Designing a minibinder for a fungal FHA domain

The target is an FHA domain-containing protein from the fungal order Russulales, and the sequence shown may be just one domain of it.

Target sequence: MMMGMVSVTTVNFVATKESAPFENKYMLLRNNAVLLGRQQATNSAAPVNGIFSLGSQKASDDVPVNVAHAEMYMDNGQVFIKDLGSRYGTWVDGVRIQRPTLLRDGSIVELGVPIQRSANTPATLEDEFLRPVSGVITIVK

The site spans beta strands and adjoining loops, mixing hydrophobic, polar and charged side chains. The binder, 81 residues long, faces it with its second and third helices.

Starting binder sequence: QEFNFDLLKDPKELLDKKNRRFLRQDPELFLEMLEKLHDYYGRKIGRMDAEGREDDEEYRLDKAFVFNLARLIRYVLRKIQ

Nothing here is measured: every structure and outcome is a computed prediction. Each variant is built on the best design so far, called the template, and compared with it. Substitutions are always in the binder.

Does leucine 14 to serine confer improved predicted recognition of the target?

Result: No, predicted recognition worsens greatly, and the template stays. Leu14, in the first helix, has no lasting contact with the target, yet the serine variant cannot be placed reliably. Contacts do not explain this; the leucine may support the binder's own fold.

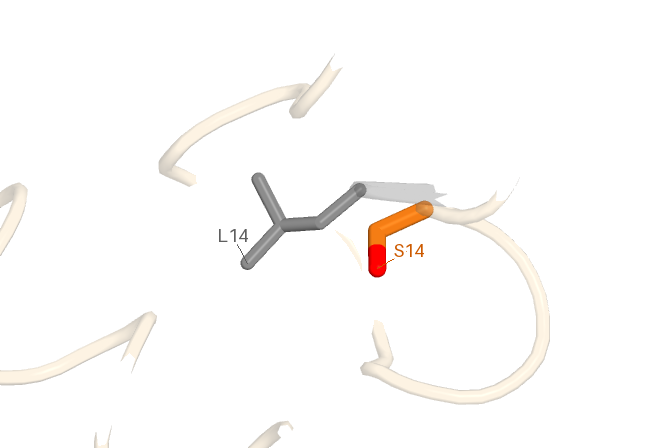
Leucine 14 to serine, overlaid on the template's pose, with the old side chain gray and the new one orange; target residues, blue in close-ups, are too distant to appear. These views use one predicted model apiece and draw its polar contacts as dashes; the text follows the consensus of the predictions, so the two can differ.

What is the predicted binding outcome of isoleucine 45 to valine, aspartate 49 to alanine and leucine 77 to proline?

Result: Greatly impaired binding is predicted, with no dependable pose. In the template, Ile45 rests against target Tyr26, Asp49 hydrogen-bonds to target Asn24 and Tyr26, and Leu77 meets target Arg30. Valine is shorter, alanine cannot make those bonds, and proline may disrupt the third helix. Any could be responsible, and none is kept.

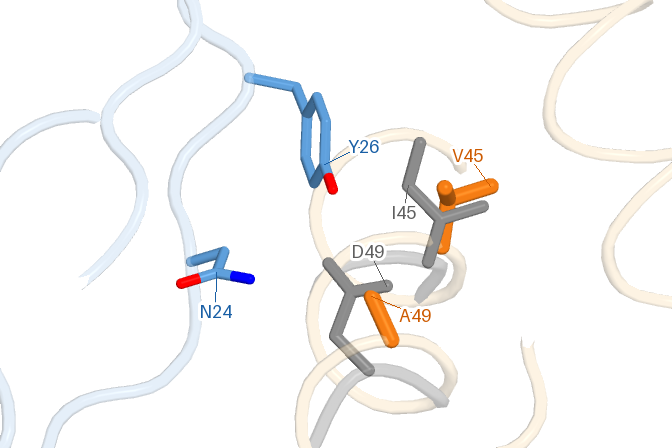
Aspartate 49 to alanine and isoleucine 45 to valine, overlaid on the template's pose beside target Asn24 and Tyr26.

Do aspartate 16 to alanine and phenylalanine 22 to tyrosine give better predicted affinity than the template has?

Result: Yes, predicted affinity is better, and this variant becomes the template. Neither first-helix position holds a steady contact with the target, before or after. Elsewhere, binder Phe67 gains packing against target Thr10, and binder Arg71 gains a hydrogen bond to the backbone of target Lys141. The effect seems indirect and cannot be credited to either substitution alone.

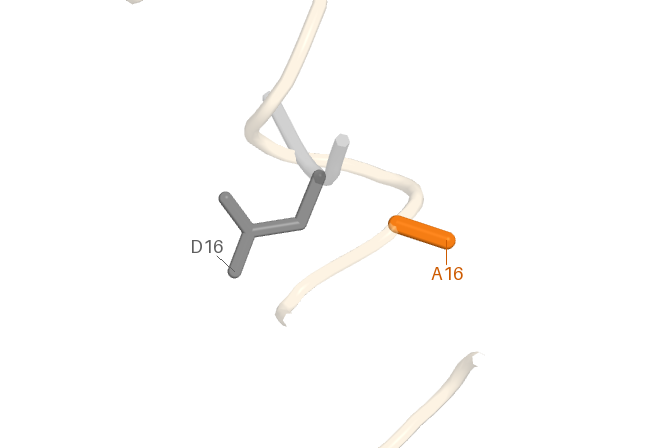
Aspartate 16 to alanine, with no target residue near enough to show.

Is arginine 43 to histidine predicted to be a gain-of-affinity substitution?

Result: No, it sharply reduces predicted affinity and is dropped. Arg43, in the second helix, only grazes target Pro47 and Val48, and histidine likewise grazes Glu23 and Pro47. However, binder His38 and Phe67 lose their packing on target Thr10, and binder Arg71 loses its backbone bond. A change at the rim may therefore shift how the whole binder sits.

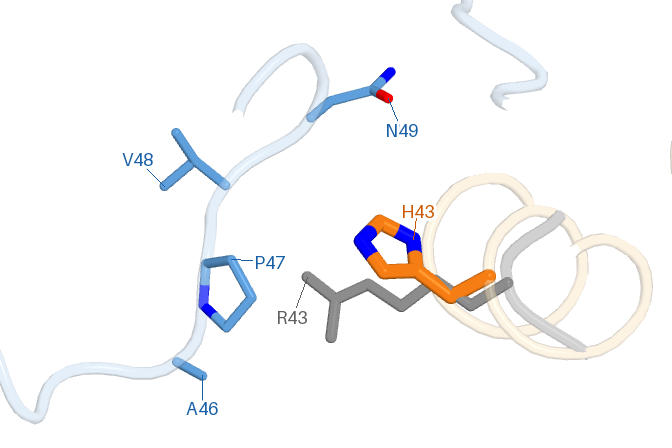
Arginine 43 to histidine near target Pro47, Val48 and Asn49.

Compared with the template, is binding predicted to improve with leucine 31 to phenylalanine, glycine 46 to alanine and lysine 63 to glutamine?

Result: No, predicted binding declines steeply, no convincing complex emerges, and the template stands. Leu31 has no steady target contact, Gly46 brushes target Glu23, Asn24 and Tyr26, and Lys63 brushes Tyr26. Even a methyl group at position 46 might crowd this close approach, though the other substitutions could equally be at fault.

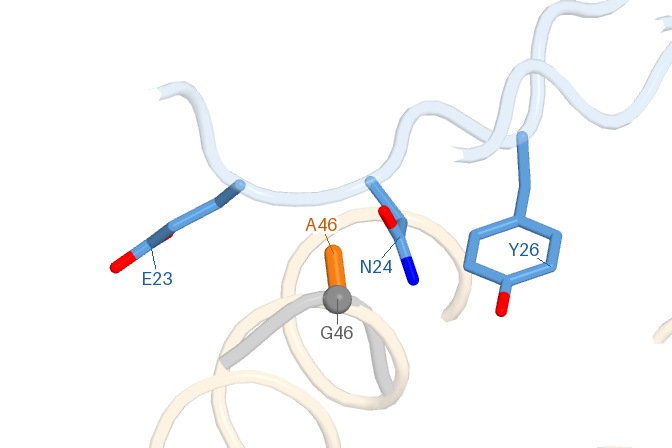
Glycine 46 to alanine, overlaid on the template's pose near target Glu23, Asn24 and Tyr26.

Is the variant with glycine 42 to serine, isoleucine 45 to leucine and phenylalanine 67 to leucine worth pursuing for binding?

Result: No, it is predicted to bind far worse, and its placement is uncertain. In the template, Gly42 skims target Tyr26, Ile45 packs against it, and Phe67 covers target Thr10 and Val140. Serine adds bulk in a potentially tight spot, while leucine at 67 gives up a broad aromatic face. Their separate effects are unknown.

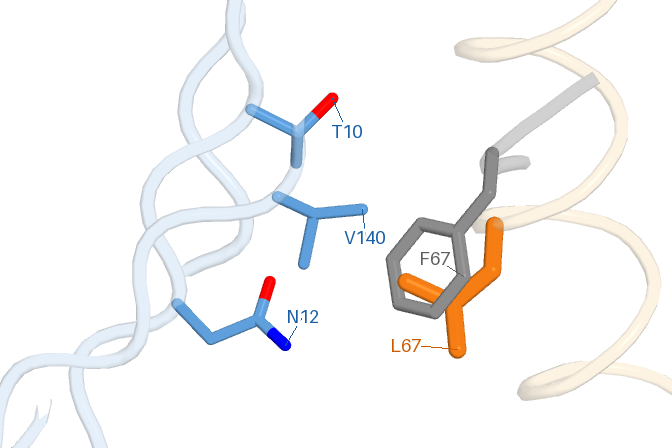
Phenylalanine 67 to leucine beside target Thr10, Asn12 and Val140.

Do glutamate 35 to lysine, arginine 74 to asparagine and leucine 77 to phenylalanine improve predicted recognition?

Result: No, predicted recognition is much worse, with no reliable pose, and all are discarded. Glu35 forms a salt bridge with target Arg30, which lysine would probably repel. Arg74 packs on target Val8 and hydrogen-bonds to its backbone, a long reach for asparagine. Leu77 only lightly touches Val8 and Arg30 in this template. Several losses may combine.

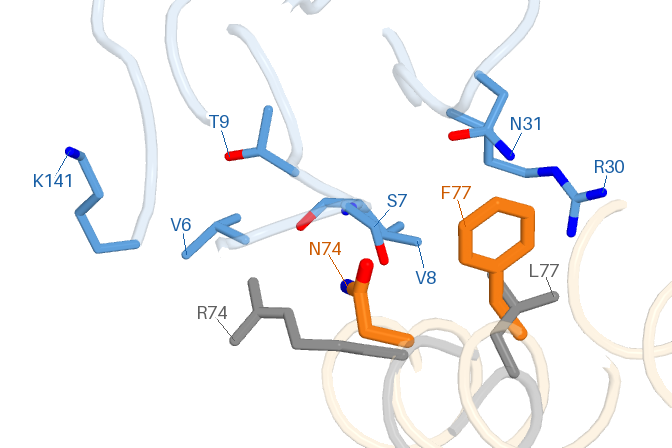
Arginine 74 to asparagine and leucine 77 to phenylalanine, overlaid on the template's pose near target Val6, Val8 and Arg30.

How is binding predicted to respond to arginine 74 to glutamate?

Result: Predicted binding is severely impaired, the pose becomes unreliable, and arginine stays. This substitution isolates position 74. Glutamate is shorter, reverses the charge and cannot donate a hydrogen bond to a backbone carbonyl. Arginine's reach and donor groups probably suit target Val8, which would also fit the asparagine variant's outcome.

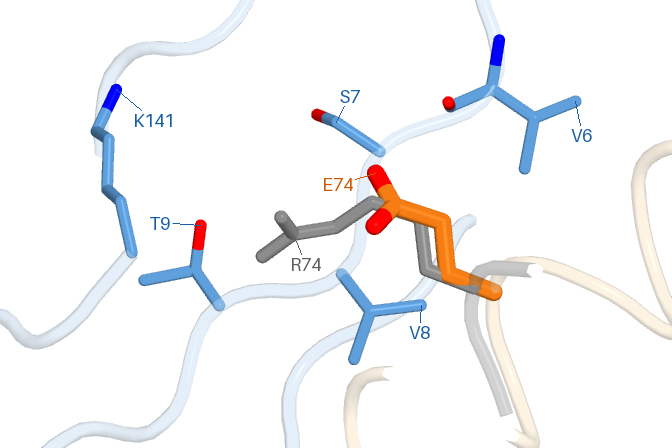
Arginine 74 to glutamate near target Ser7, Val8, Thr9 and Lys141.

Do isoleucine 73 to methionine and leucine 77 to tryptophan give better modelled affinity than the template has?

Result: No, modelled affinity is far poorer, without a credible pose, so the template holds. Ile73, in the third helix, packs against target Val8 and Leu28, with Leu77 a turn away. Flexible methionine may fit this hydrophobic patch less snugly, or tryptophan may be too large for its edge.

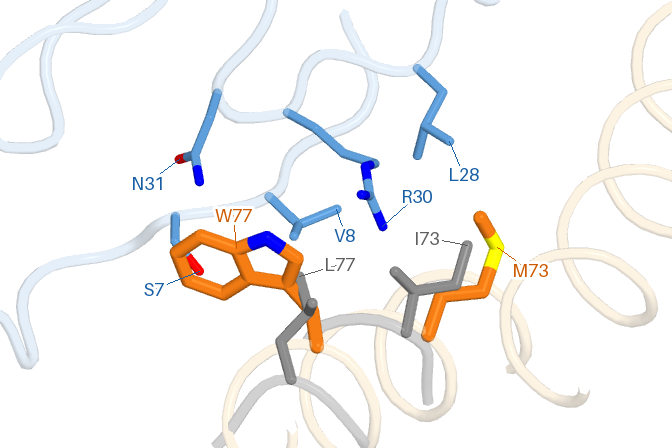
Leucine 77 to tryptophan and isoleucine 73 to methionine, overlaid on the template's pose by target Val8, Leu28 and Arg30.

Do leucine 31 to phenylalanine, isoleucine 45 to glutamate and isoleucine 73 to tyrosine bring a predicted gain of affinity?

Result: No, predicted affinity falls heavily, the binder finds no clear position, and none is retained. Glutamate puts a charge where Ile45 lies on target Tyr26, and tyrosine may overfill the space by target Val8 and Leu28. Leu31 lacks steady target contacts, but a ring there could disturb the fold.

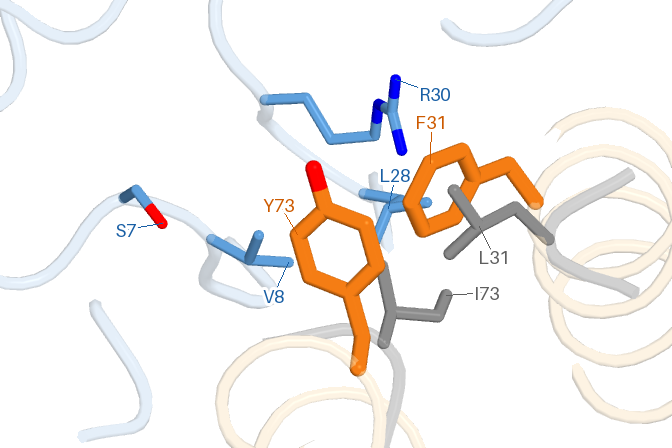
Isoleucine 73 to tyrosine and leucine 31 to phenylalanine, overlaid on the template's pose near target Val8, Leu28 and Arg30.

Compared with the template, does the phenylalanine 67 to tyrosine version have improved predicted binding?

Result: Yes, predicted binding improves greatly, making this the new template. Tyrosine keeps phenylalanine's packing on target Thr10 and Val140 and adds a hydrogen bond to target Asn12. The hydroxyl is the only chemical difference, so the gain plausibly comes from reaching a polar partner without sacrificing the ring's fit.

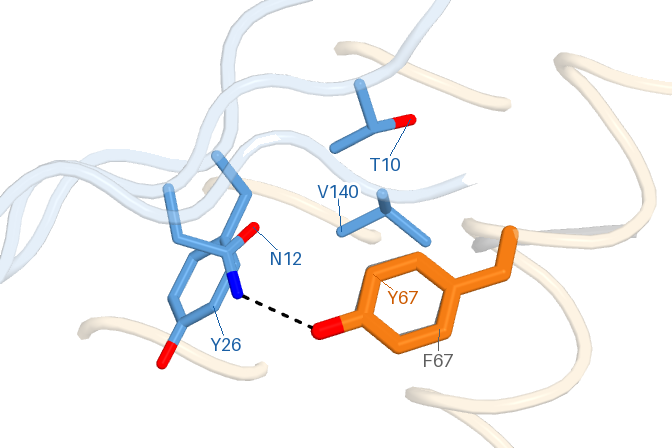
Phenylalanine 67 to tyrosine among target Thr10, Asn12 and Val140.

Is the variant with histidine 38 to phenylalanine, glycine 46 to tryptophan and glutamine 81 to phenylalanine worth pursuing?

Result: No, it is expected to bind much worse and yields no trustworthy pose. His38 hydrogen-bonds to target Thr10 and packs against Thr10, Met27 and Leu28; phenylalanine cannot supply that bond. Tryptophan may clash where Gly46 passes target Tyr26. The terminal Gln81 only skims target Gly4 and Val6. The blame cannot be apportioned.

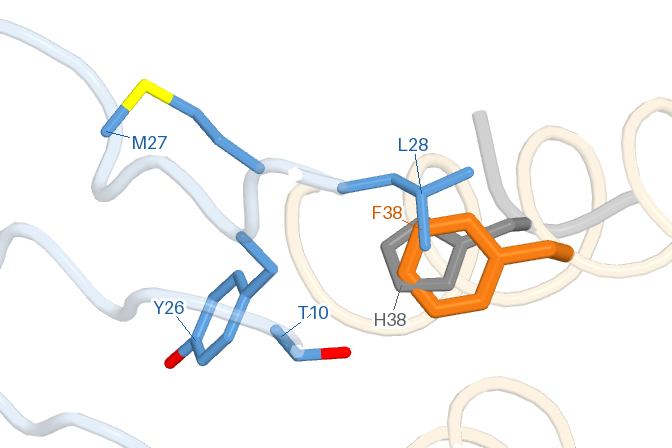
Histidine 38 to phenylalanine, overlaid on the template's pose by target Thr10, Met27 and Leu28.

Do glutamate 35 to tryptophan, leucine 77 to tyrosine and arginine 78 to valine confer improved predicted recognition?

Result: No, predicted recognition worsens markedly, with no secure placement, and the template remains. Tryptophan removes the charge that pairs Glu35 with target Arg30. In this template Leu77 packs on target Val6 and Arg30, and Arg78 also lies against Val6. Tyrosine could crowd that spot and valine could fall short of it.

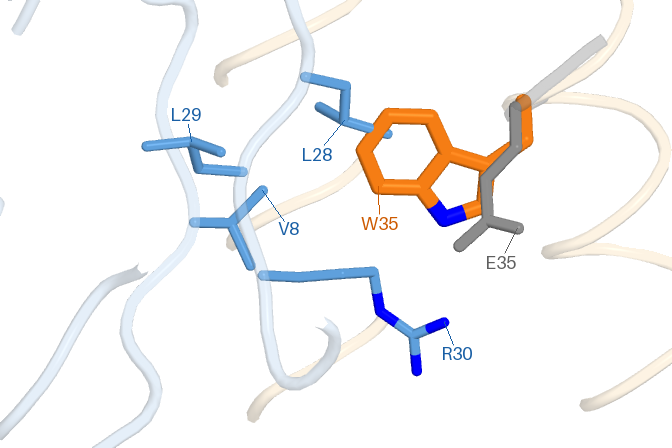
Glutamate 35 to tryptophan, overlaid on the template's pose near target Leu28 and Arg30.

What binding outcome is predicted for asparagine 19 to alanine, isoleucine 45 to leucine and arginine 47 to histidine?

Result: Improved binding is predicted, and all are carried forward. Position 19 has no steady target contact either way, and leucine preserves the packing on target Tyr26. Histidine packs against target Glu23 as arginine does and adds a hydrogen bond to it, a plausible but unproven source of the gain. Leucine's acceptance here suggests that the earlier Leu45 variant suffers from its changes at 42 or 67.

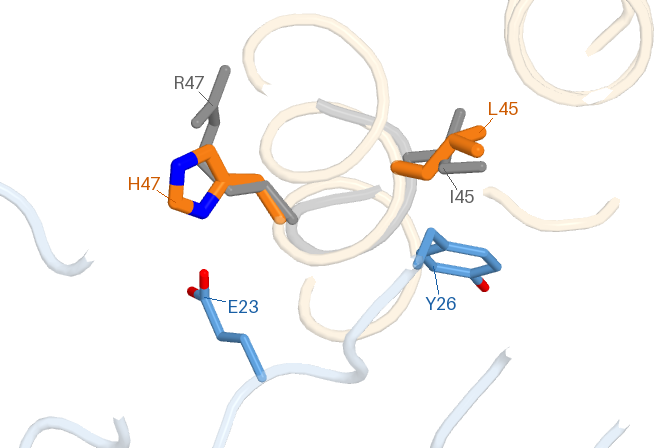
Arginine 47 to histidine and isoleucine 45 to leucine beside target Glu23 and Tyr26.

Does alanine 70 to valine give better predicted affinity than the template has?

Result: No, predicted affinity is poorer, and alanine stays. Ala70, in the third helix, packs on target Thr9; valine reaches Val8 as well. But binder Arg71 loses its bond to the target Lys141 backbone, and binder Arg78 loses its packing on target Val6. The extra bulk may wedge the helix away.

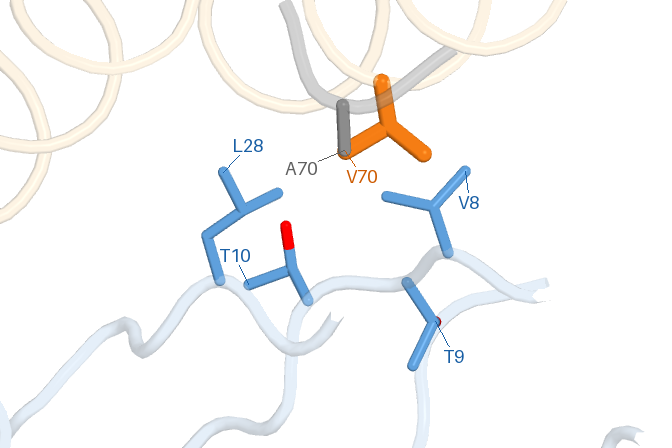
Alanine 70 to valine facing target Val8, Thr9 and Thr10.

Are aspartate 49 to tyrosine and alanine 70 to asparagine together predicted to raise affinity?

Result: No, predicted affinity drops sharply, no dependable pose is found, and neither is kept. Tyrosine replaces the compact carboxylate that hydrogen-bonds to target Asn24 and Tyr26. Asparagine, like valine, may be too large against target Thr9. Either or both could account for the loss.

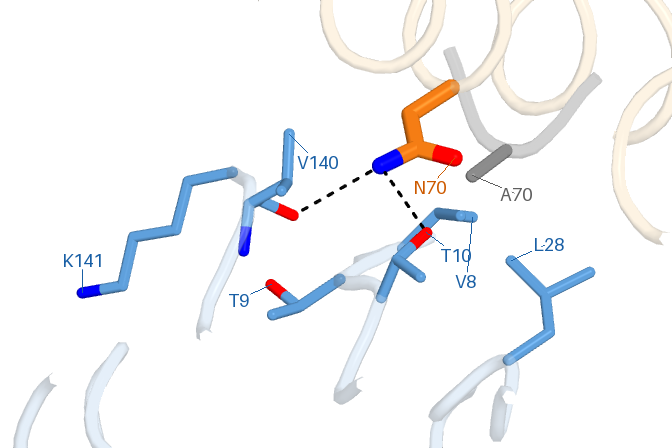
Alanine 70 to asparagine near target Val8, Thr9, Thr10 and Val140.

The best design overall carries Ala16, Ala19, Tyr22, Leu45, His47 and Tyr67. It is predicted to bind far better than the starting binder, and its interface is modelled with confidence.

Final binder sequence: QEFNFDLLKDPKELLAKKARRYLRQDPELFLEMLEKLHDYYGRKLGHMDAEGREDDEEYRLDKAFVYNLARLIRYVLRKIQ

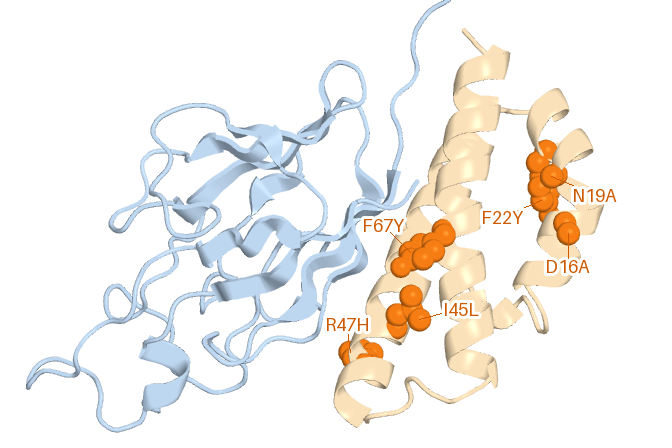
The final complex, with the target pale blue, the binder pale orange and the side chains that differ from the start as orange spheres.

What does this target want from a binder? On the third helix, the predictions most clearly favor tyrosine at 67, bridging target Thr10, Val140 and Asn12; a small residue at 70; and arginine at 74 for the Val8 backbone. The favored design also has aliphatic Ile73 and Leu77 over target Val6, Val8 and Leu28, with hydrogen bonds from Arg71 to the target Lys141 backbone and from Tyr59 to target Tyr26.

On the second helix, the predictions favor an acid at 35 for target Arg30, histidine at 38 for Thr10, leucine or isoleucine at 45 for Tyr26, histidine at 47 for Glu23, and aspartate at 49 for Asn24 and Tyr26. These preferences are less certain because they come from combined substitutions.

The predictions argue against extra bulk at 70 and reversed charge at 74 and, more tentatively, against enlarging Gly42 or Gly46 or putting rings at 73 or 77. They also favor keeping Leu14 and Arg43, which matter despite having little or no contact with the target.